Mutating a minibinder against a Methylococcus pentapeptide repeat protein

The target was a pentapeptide repeat protein from Methylococcus.

Target sequence: MDVKKDLEKADLPGADLAYVDLSKGNLESANLPRADLRGADLRRADLSRANLSKADLSGAYLYGADLNGADLSGVKGADLENAITTRATTCPNKKPGPCRRDDWY

Starting binder sequence: DELLEEAERYIKKTFKFLDEIEDEETAAEIDKKTVYYIRRLYKLHDEAKKSKSKKSKKILKEAEKLFDEILKLLLEVLQKVSEARKKKRAQ

A model of the two together, with the target as the first chain:
């Protein structure tokens, strides 16, 4: 798809984005606390410094997503196996990244 | 068929977010575009069913372009909702 997916610094608390194709999108510094991202395609998306606290990422595709500096505290259902997390990332268990499987809960 | 199902999901979300836009003129404009694009997509889907082979690749290409426009409309609505929420924070 050639659509420019730009939600950089968007202020969308609680937004219903379930199953939306945001692959390769720019969500840098987006404010998405409690967002519904179930099944969303976030592959290779830029989520650096995004606030995703308490978001529902169940079934979301995060392969190659950049989560450097993102706040994932309290996130549900995220599969972070192939996402990019760093020491600046806050993991779902509120510990600093990189986020390992023990940190996803 | 899968493309049509995805488009219908995006349209449902577009209408949901459209209810949050207080500027009725802007909301009506987006509503018109959304209806226009989905009607065109249904029309192309019907043409694909009638076509056997030679034209079906062209029809699928046009359908994918219309799907991209539907996604673009959803993103536009999200951007406008975001802008409205930022204004409330600034007050």
């Amino acid at each position: 798809m050639d659509v420019k997916k730009d939600l950089e610094k968007a202020d969308l608390p609680g937004a219903d984005l379930a199953y939306v194709d945001l692959s390769k999108g720019n969500l840098e510094s987006a404010n998405l606390p409690r967002a519904d991202l179930r099944g969303a395609d976030l592959r290779r998306a830029d989520l650096s410094r995004a606030n995703l606290s308490k978001a529902d990422l169940s079934g979301a595709y995060l392969y190659g997503a950049d989560l450097n500096g993102a706040d994932l505290s309290g996130v549900k259902g995220a599969d972070l196996e192939n996402a990019i997390t760093t020491r600046a990332t806050t993991c779902p268990n509120k510990k600093p990244g990189p986020c390992r499987r023990d940190d996803w809960y | 068929d899968e493309l049509l199902e995805e488009a219908e999901r995006y349209i449902k979300k577009t209408f949901k977010f459209l209810d949050e836009i207080e500027d009725e003129e802007t909301a009506a404009e987006i509503d018109k575009k959304t209806v226009y694009y989905i009607r065109r997509l249904y029309k192309l889907h019907d043409e694909a069913k009638k076509s056997k082979s030679k034209k079906s690749k062209k029809i699928l290409k046009e359908a994918e372009k219309l799907f991209d426009e539907i996604l673009k409309l959803l993103l536009e609505v999200l951007q406008k909702v975001s802008e409205a929420r930022k204004k409330k924070r600034a007050q």

All structures and outcomes here were computed predictions, and none was tested by experiment.

The first mutant combined Y42H in the binder's helix 2 with K86W in helix 3. Neither old residue had assignable contacts, since the starting design could not be placed reliably on the target. The calculation favored the pair, which became the baseline. H42 lay against target Y19, while W86 touched target D11 and hydrogen bonded to the backbone of target K9. The two rings may have anchored opposite ends of the site, though their contributions could not be separated.

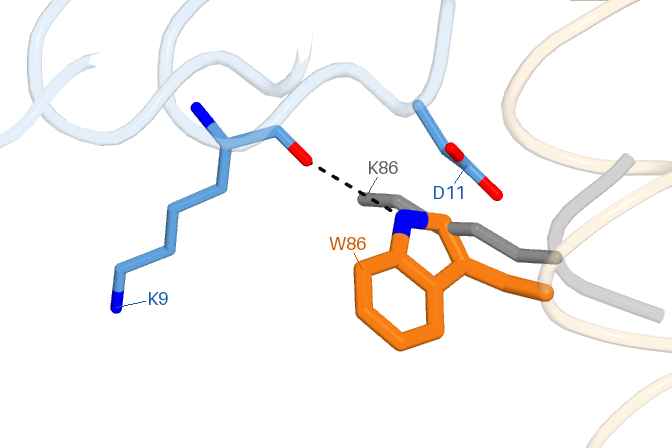
K86W near target K9 and D11, with the old side chain gray, the new one orange and target residues blue. These views use one predicted model apiece and draw its polar contacts as dashes; a bond that most other predictions lack is treated as absent in the text.

V35K and R85F came next. V35 had rested on target D16, and R85 had lain along target D11, hydrogen bonding to its backbone. This mutant was strongly disfavored. It had no dependable placement, so contacts could not explain the result, although phenylalanine cannot supply arginine's side-chain hydrogen bond.

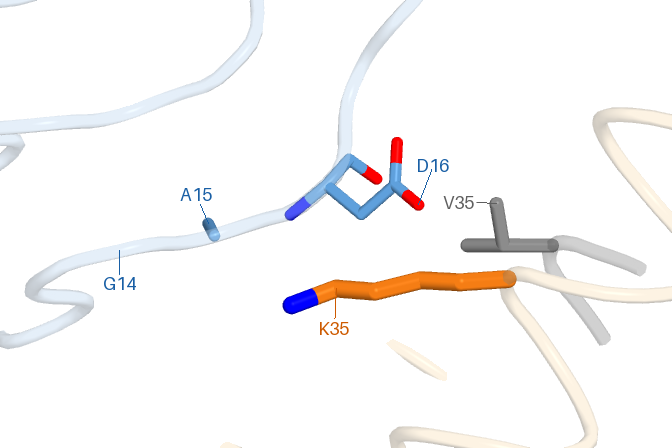
V35K overlaid on the earlier pose, with target G14, A15 and D16.

H42V replaced the ring against target Y19, and S82R replaced a serine that touched target A10 and D11 and bonded to the latter's backbone. The calculation disfavored them heavily. The binder's position became uncertain. Arginine may have been too large for the serine's space, but losing the histidine could also have mattered.

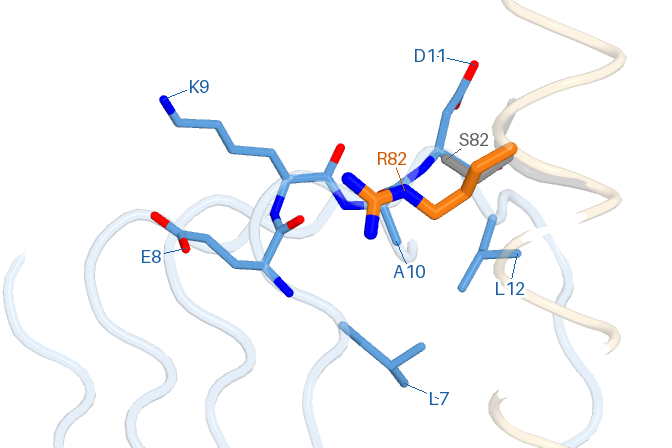
S82R overlaid on the earlier pose, with target L7 through L12.

I38K changed a helix 2 residue that only grazed target A18. It was strongly favored and joined the baseline. K38 formed a salt bridge with target D16 and a hydrogen bond to the backbone of target A18. Binder F67 and L71 also gained contact with target Y19, and binder K72 with target V3. Binder R39 lost a salt bridge with target D36 but escaped the like charge of target R38. Lysine probably suited this spot because its amine could serve both an acid and a backbone carbonyl, which isoleucine cannot do.

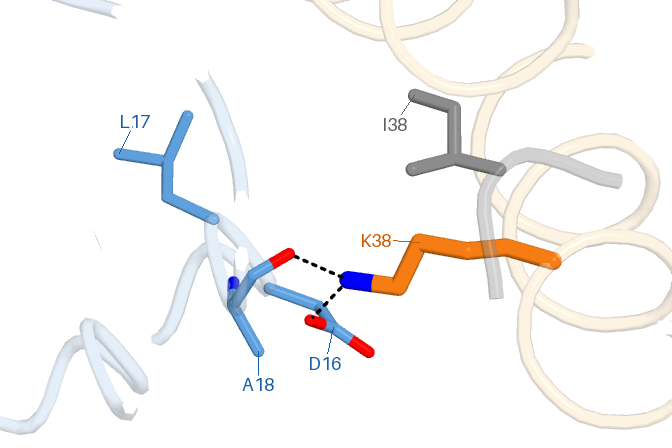
I38K beside target D16, L17 and A18.

R39P and R85G replaced two arginines, the first salt-bridged to target D16 and the second bonded to the backbone of target D11. The pair was disfavored by a wide margin. No trustworthy pose emerged. Besides removing those contacts, proline and glycine both tend to destabilize helices, so either could have been responsible.

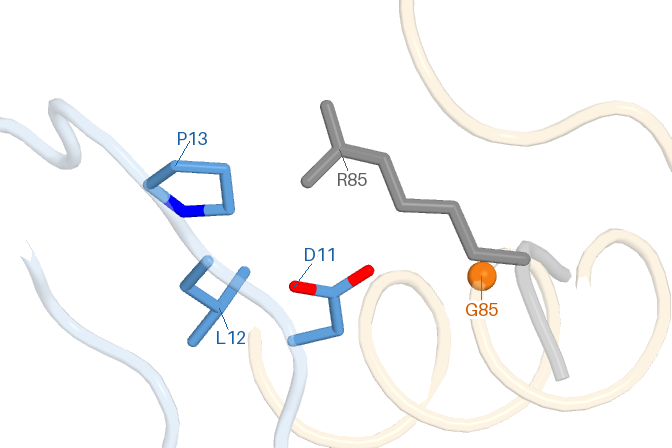
R85G beside target D11, L12 and P13.

E76D shortened a side chain touching target V3, while R85H changed the arginine on target D11. The calculation disfavored this mutant. H85 kept both the contact and the backbone bond, but D76 held no lasting contact, perhaps for lack of reach. The binder shifted to an alternative pose in which its Y10 met target V20 and the backbone of target D21, and its K13 paired with target D16. Binder V35 and K38 lost their contacts.

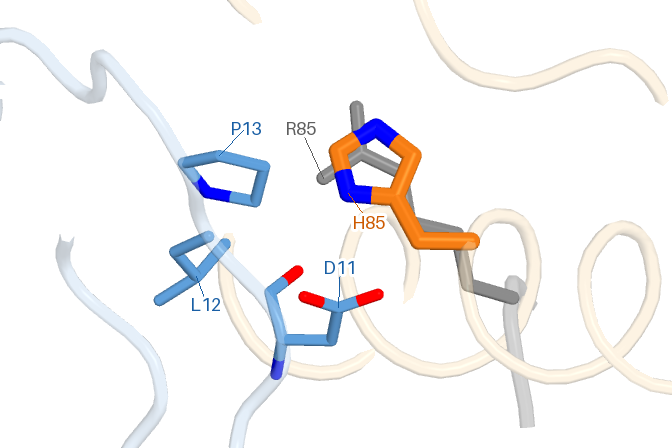
R85H with target D11, L12 and P13.

T14I altered a helix 1 residue that had no consistent contact with the target. It was strongly disfavored. I14 made none either, yet the binder moved to the same alternative pose, giving up the V35 and K38 interactions. Contacts at the mutated position did not explain the move.

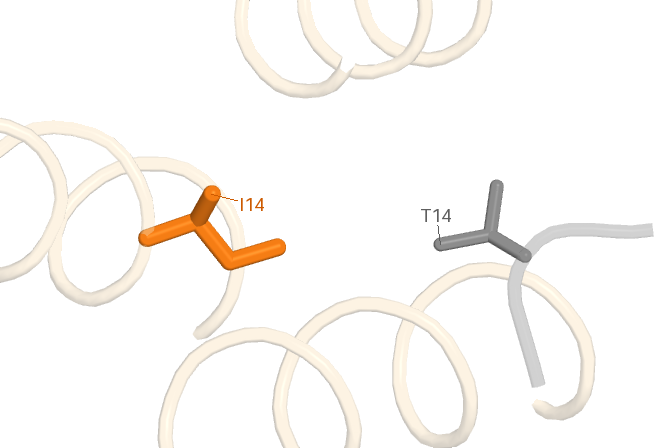
T14I with the old binder overlaid on the new pose and no target residue close enough to draw.

E76L and L78D were then made together. E76 had touched target V3, and L78 had nestled among target L12, A15 and L17. The calculation came down heavily against them. It could not settle on a placement, plausibly because aspartate put a charge into a nonpolar patch, although that mutation was not tested alone.

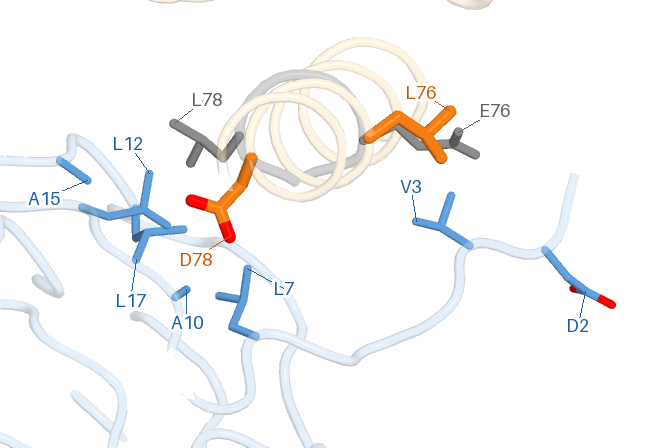
L78D and E76L overlaid on the earlier pose, with target residues including V3, L12, A15 and L17.

V35A and F67I trimmed the side chains lying on target D16 and Y19, respectively. The result was strongly disfavored. Neither replacement kept a stable contact, and the alternative pose returned, without the salt bridges from binder K38 and R39. The smaller residues may have supported the baseline pose less well.

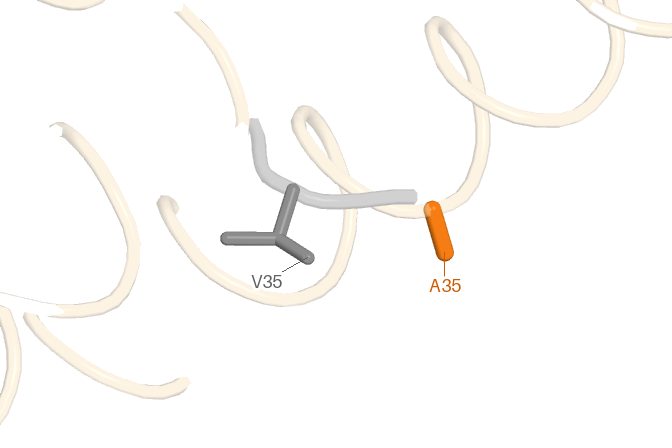
V35A with the old binder overlaid on the new pose and no target residue within drawing range.

The next mutant carried L75Y and R89A. L75 had sat among target V3, K5, L7 and L22, and R89 had formed a salt bridge with target D11. The calculation sharply disfavored the combination. No reliable complex was predicted. Tyrosine may have crowded the leucine's pocket, while alanine could not maintain the charge pair.

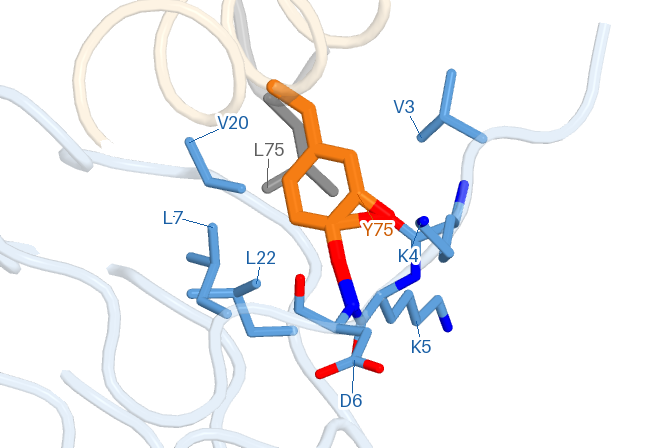
L75Y among target V3 through L7, V20 and L22.

R89K alone changed the arginine that both leaned on target D11 and paired with its charge. It was disfavored by a large margin. K89 kept the salt bridge but lost the packing, and the binder adopted the alternative pose, with its K13 on target D16. This baseline may have been so finely balanced between poses that a small change could tip it.

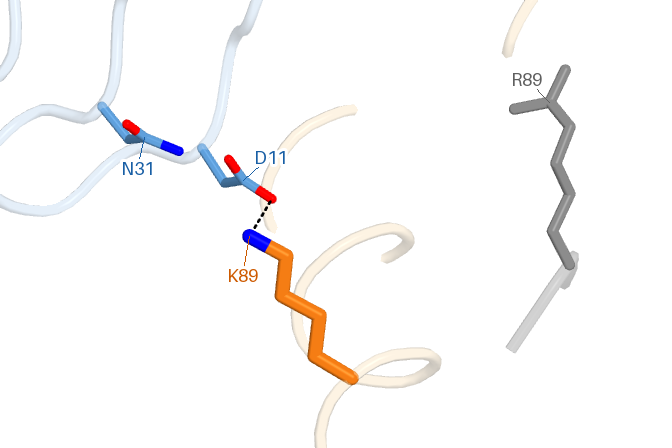
R89K with the old binder overlaid on the new pose, near target D11 and N31.

R39F put an aromatic ring in place of an arginine salt-bridged to target D16. The calculation strongly disfavored it. F39 found no steady partner, and the pose shifted as before. This suggested that K38 alone was not enough to hold helix 2 against target D16.

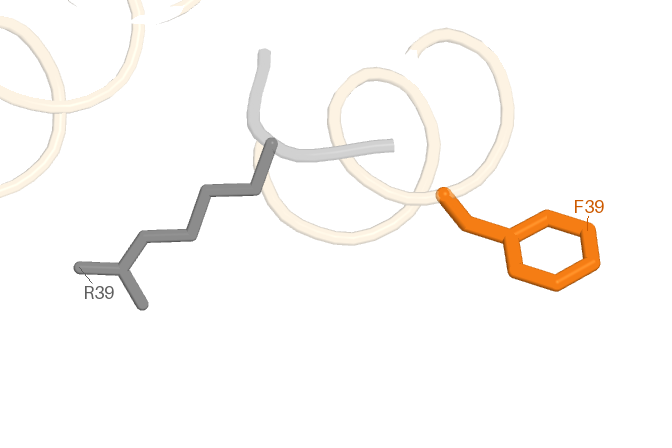
R39F with the old binder overlaid on the new pose and no target residue near enough to show.

K13E was paired with E76I. In the baseline, K13 had no persistent target contact and E76 touched target V3. This mutant was favored, and both mutations entered the baseline. I76 kept the contact with target V3, now through a nonpolar side chain, while E13 remained unengaged. Isoleucine may have matched the valine better, or glutamate may have discouraged the alternative pose, in which position 13 faced the acidic target D16. Neither effect was isolated.

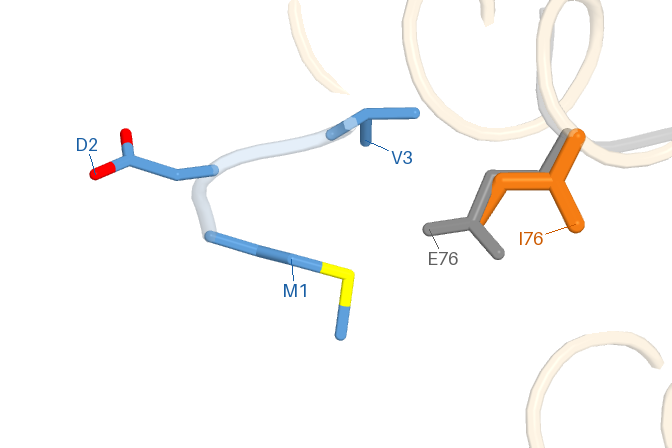
E76I beside target M1, D2 and V3.

F67K and W86F changed the phenylalanine on target Y19 and the tryptophan bonded to the backbone of target K9. Together they were heavily disfavored. K67 had no lasting contact, and F86 touched target D11 but made no hydrogen bond. Binder L75, L78 and R85 also lost packing against target L7, A15 and D11, respectively. Weakening both ends of the interface may have loosened its middle.

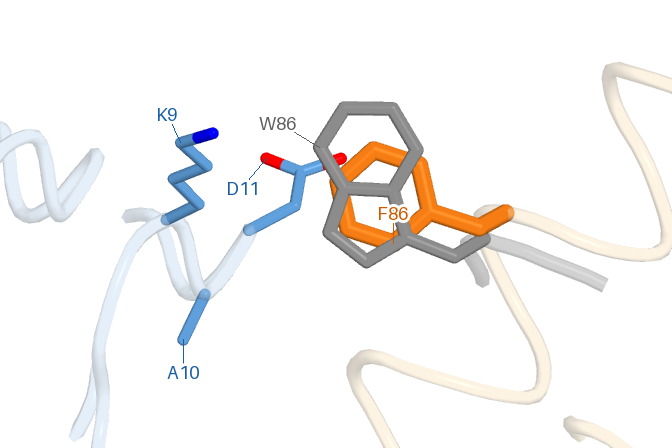
W86F beside target K9, A10 and D11.

V35Q came with Q79M. V35 had rested on target D16, while Q79 had hydrogen bonded to the backbone of target K4 and D6. The calculation disfavored the pair strongly. Q35 kept its contact and added a bond to the backbone of target D16, but binder R39 lost its salt bridge, and M79 only brushed target K4 through L7. The lost polar interactions probably outweighed the new one.

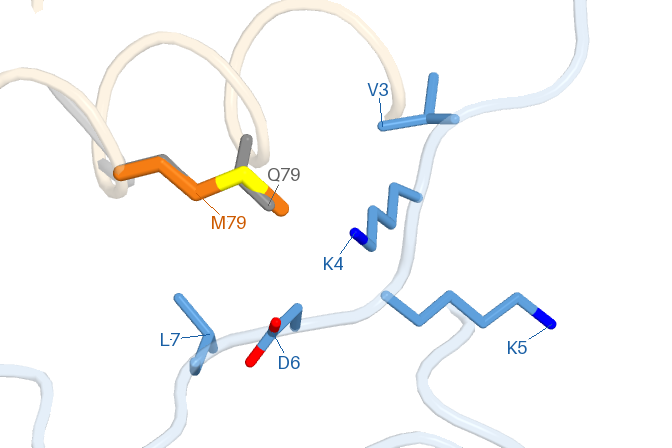
Q79M alongside target V3 through L7.

R85F was then tried by itself, replacing the arginine that touched target D11 and bonded to its backbone. It was sharply disfavored. F85 still lay on that residue, but without the hydrogen bond. Binder S82 lost its own bond there and its contact with target L12, and binder L78 lost target A15. Packing alone apparently could not substitute for a hydrogen bond donor.

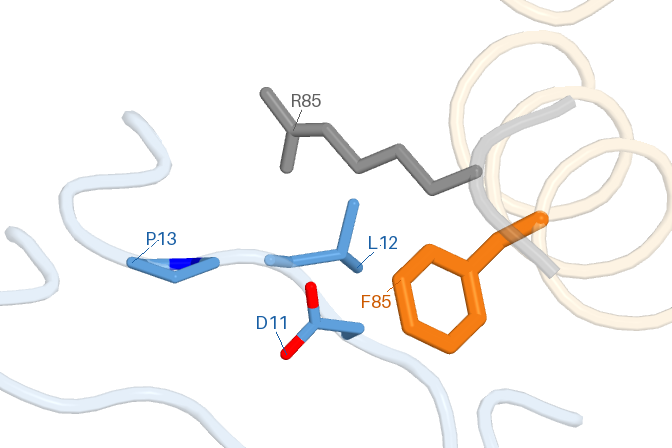
R85F next to target D11, L12 and P13.

K38Q and L75F changed the lysine linking target D16 and A18 and the leucine among target V3, K5, L7 and L22. The calculation disfavored them by a wide margin. Q38 bonded to the backbone of target Y19 instead, and F75 lost target V3. Neighbors gained some contacts, but binder F15 left target M1, and binder F67 and L71 left target Y19. The missing charge, the bulkier ring or both could have caused this rearrangement.

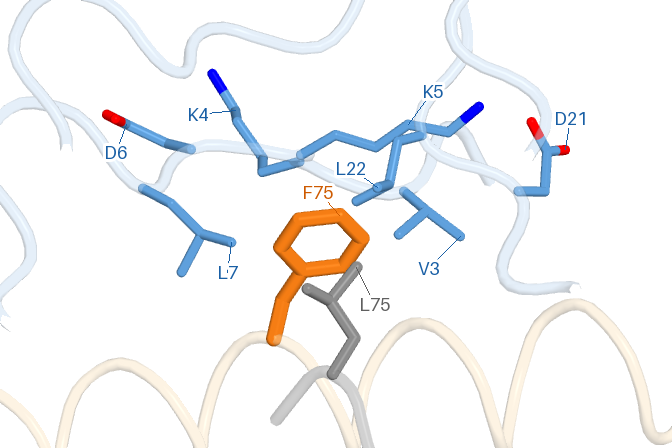
L75F among target V3 through L7, D21 and L22.

F67L and R89K altered the ring on target Y19 and the arginine paired with target D11. The calculation rated this mutant about level with the baseline, which was kept. L67 had no steady contact, and K89 retained only the salt bridge. R89K had been costly earlier, so its tolerance here might have reflected K13E discouraging the alternative pose, although E76I and F67L also differed between the two tests.

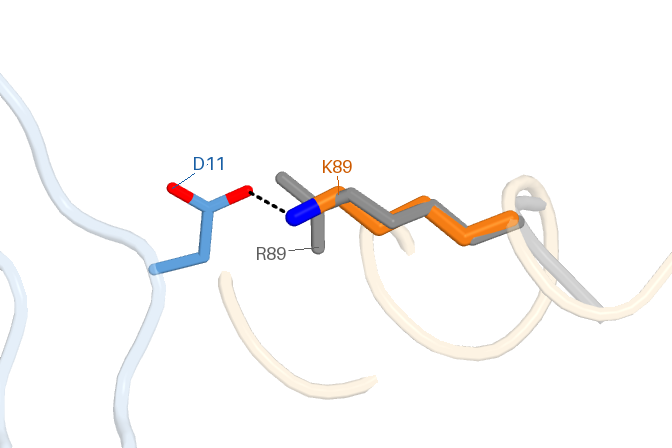
R89K beside target D11.

The best design carried K13E, I38K, Y42H, E76I and K86W. It was strongly favored over the start, and its interface was predicted with confidence.

Final sequence: DELLEEAERYIKETFKFLDEIEDEETAAEIDKKTVYYKRRLHKLHDEAKKSKSKKSKKILKEAEKLFDEILKLLLIVLQKVSEARWKKRAQ

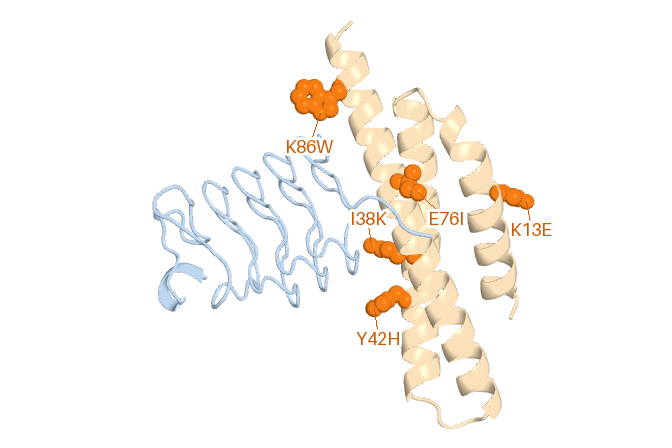
The final complex, with the target pale blue, the binder pale orange and side chains that differ from the start as orange spheres.

Overall, the predictions favored a binder that laid helices 2 and 3 across the target's N-terminal loops. The clearest preference was for positive side chains at binder positions 38 and 39, both paired with target D16, with V35 alongside. Aliphatic residues covered the nonpolar surface: L75 among target V3, L7 and L22, I76 on target V3, and L78 among target L12, A15 and L17. Binder H42, F67 and L71 surrounded target Y19, though leucine at 67 was tolerated in one pairing. Hydrogen bonding side chains at Q79, S82, R85 and W86 engaged the target's backbone, and a positive residue at 89 met target D11.

The predictions argued against phenylalanine at 39 or 85, and against isoleucine at 14 for unclear reasons. Less certainly, because the evidence came from paired mutations, they also disfavored extra bulk at 75 or 82, charge at 67 or 78, loss of the hydrogen bond donors at 79 or 86, and proline or glycine within the contacting helices.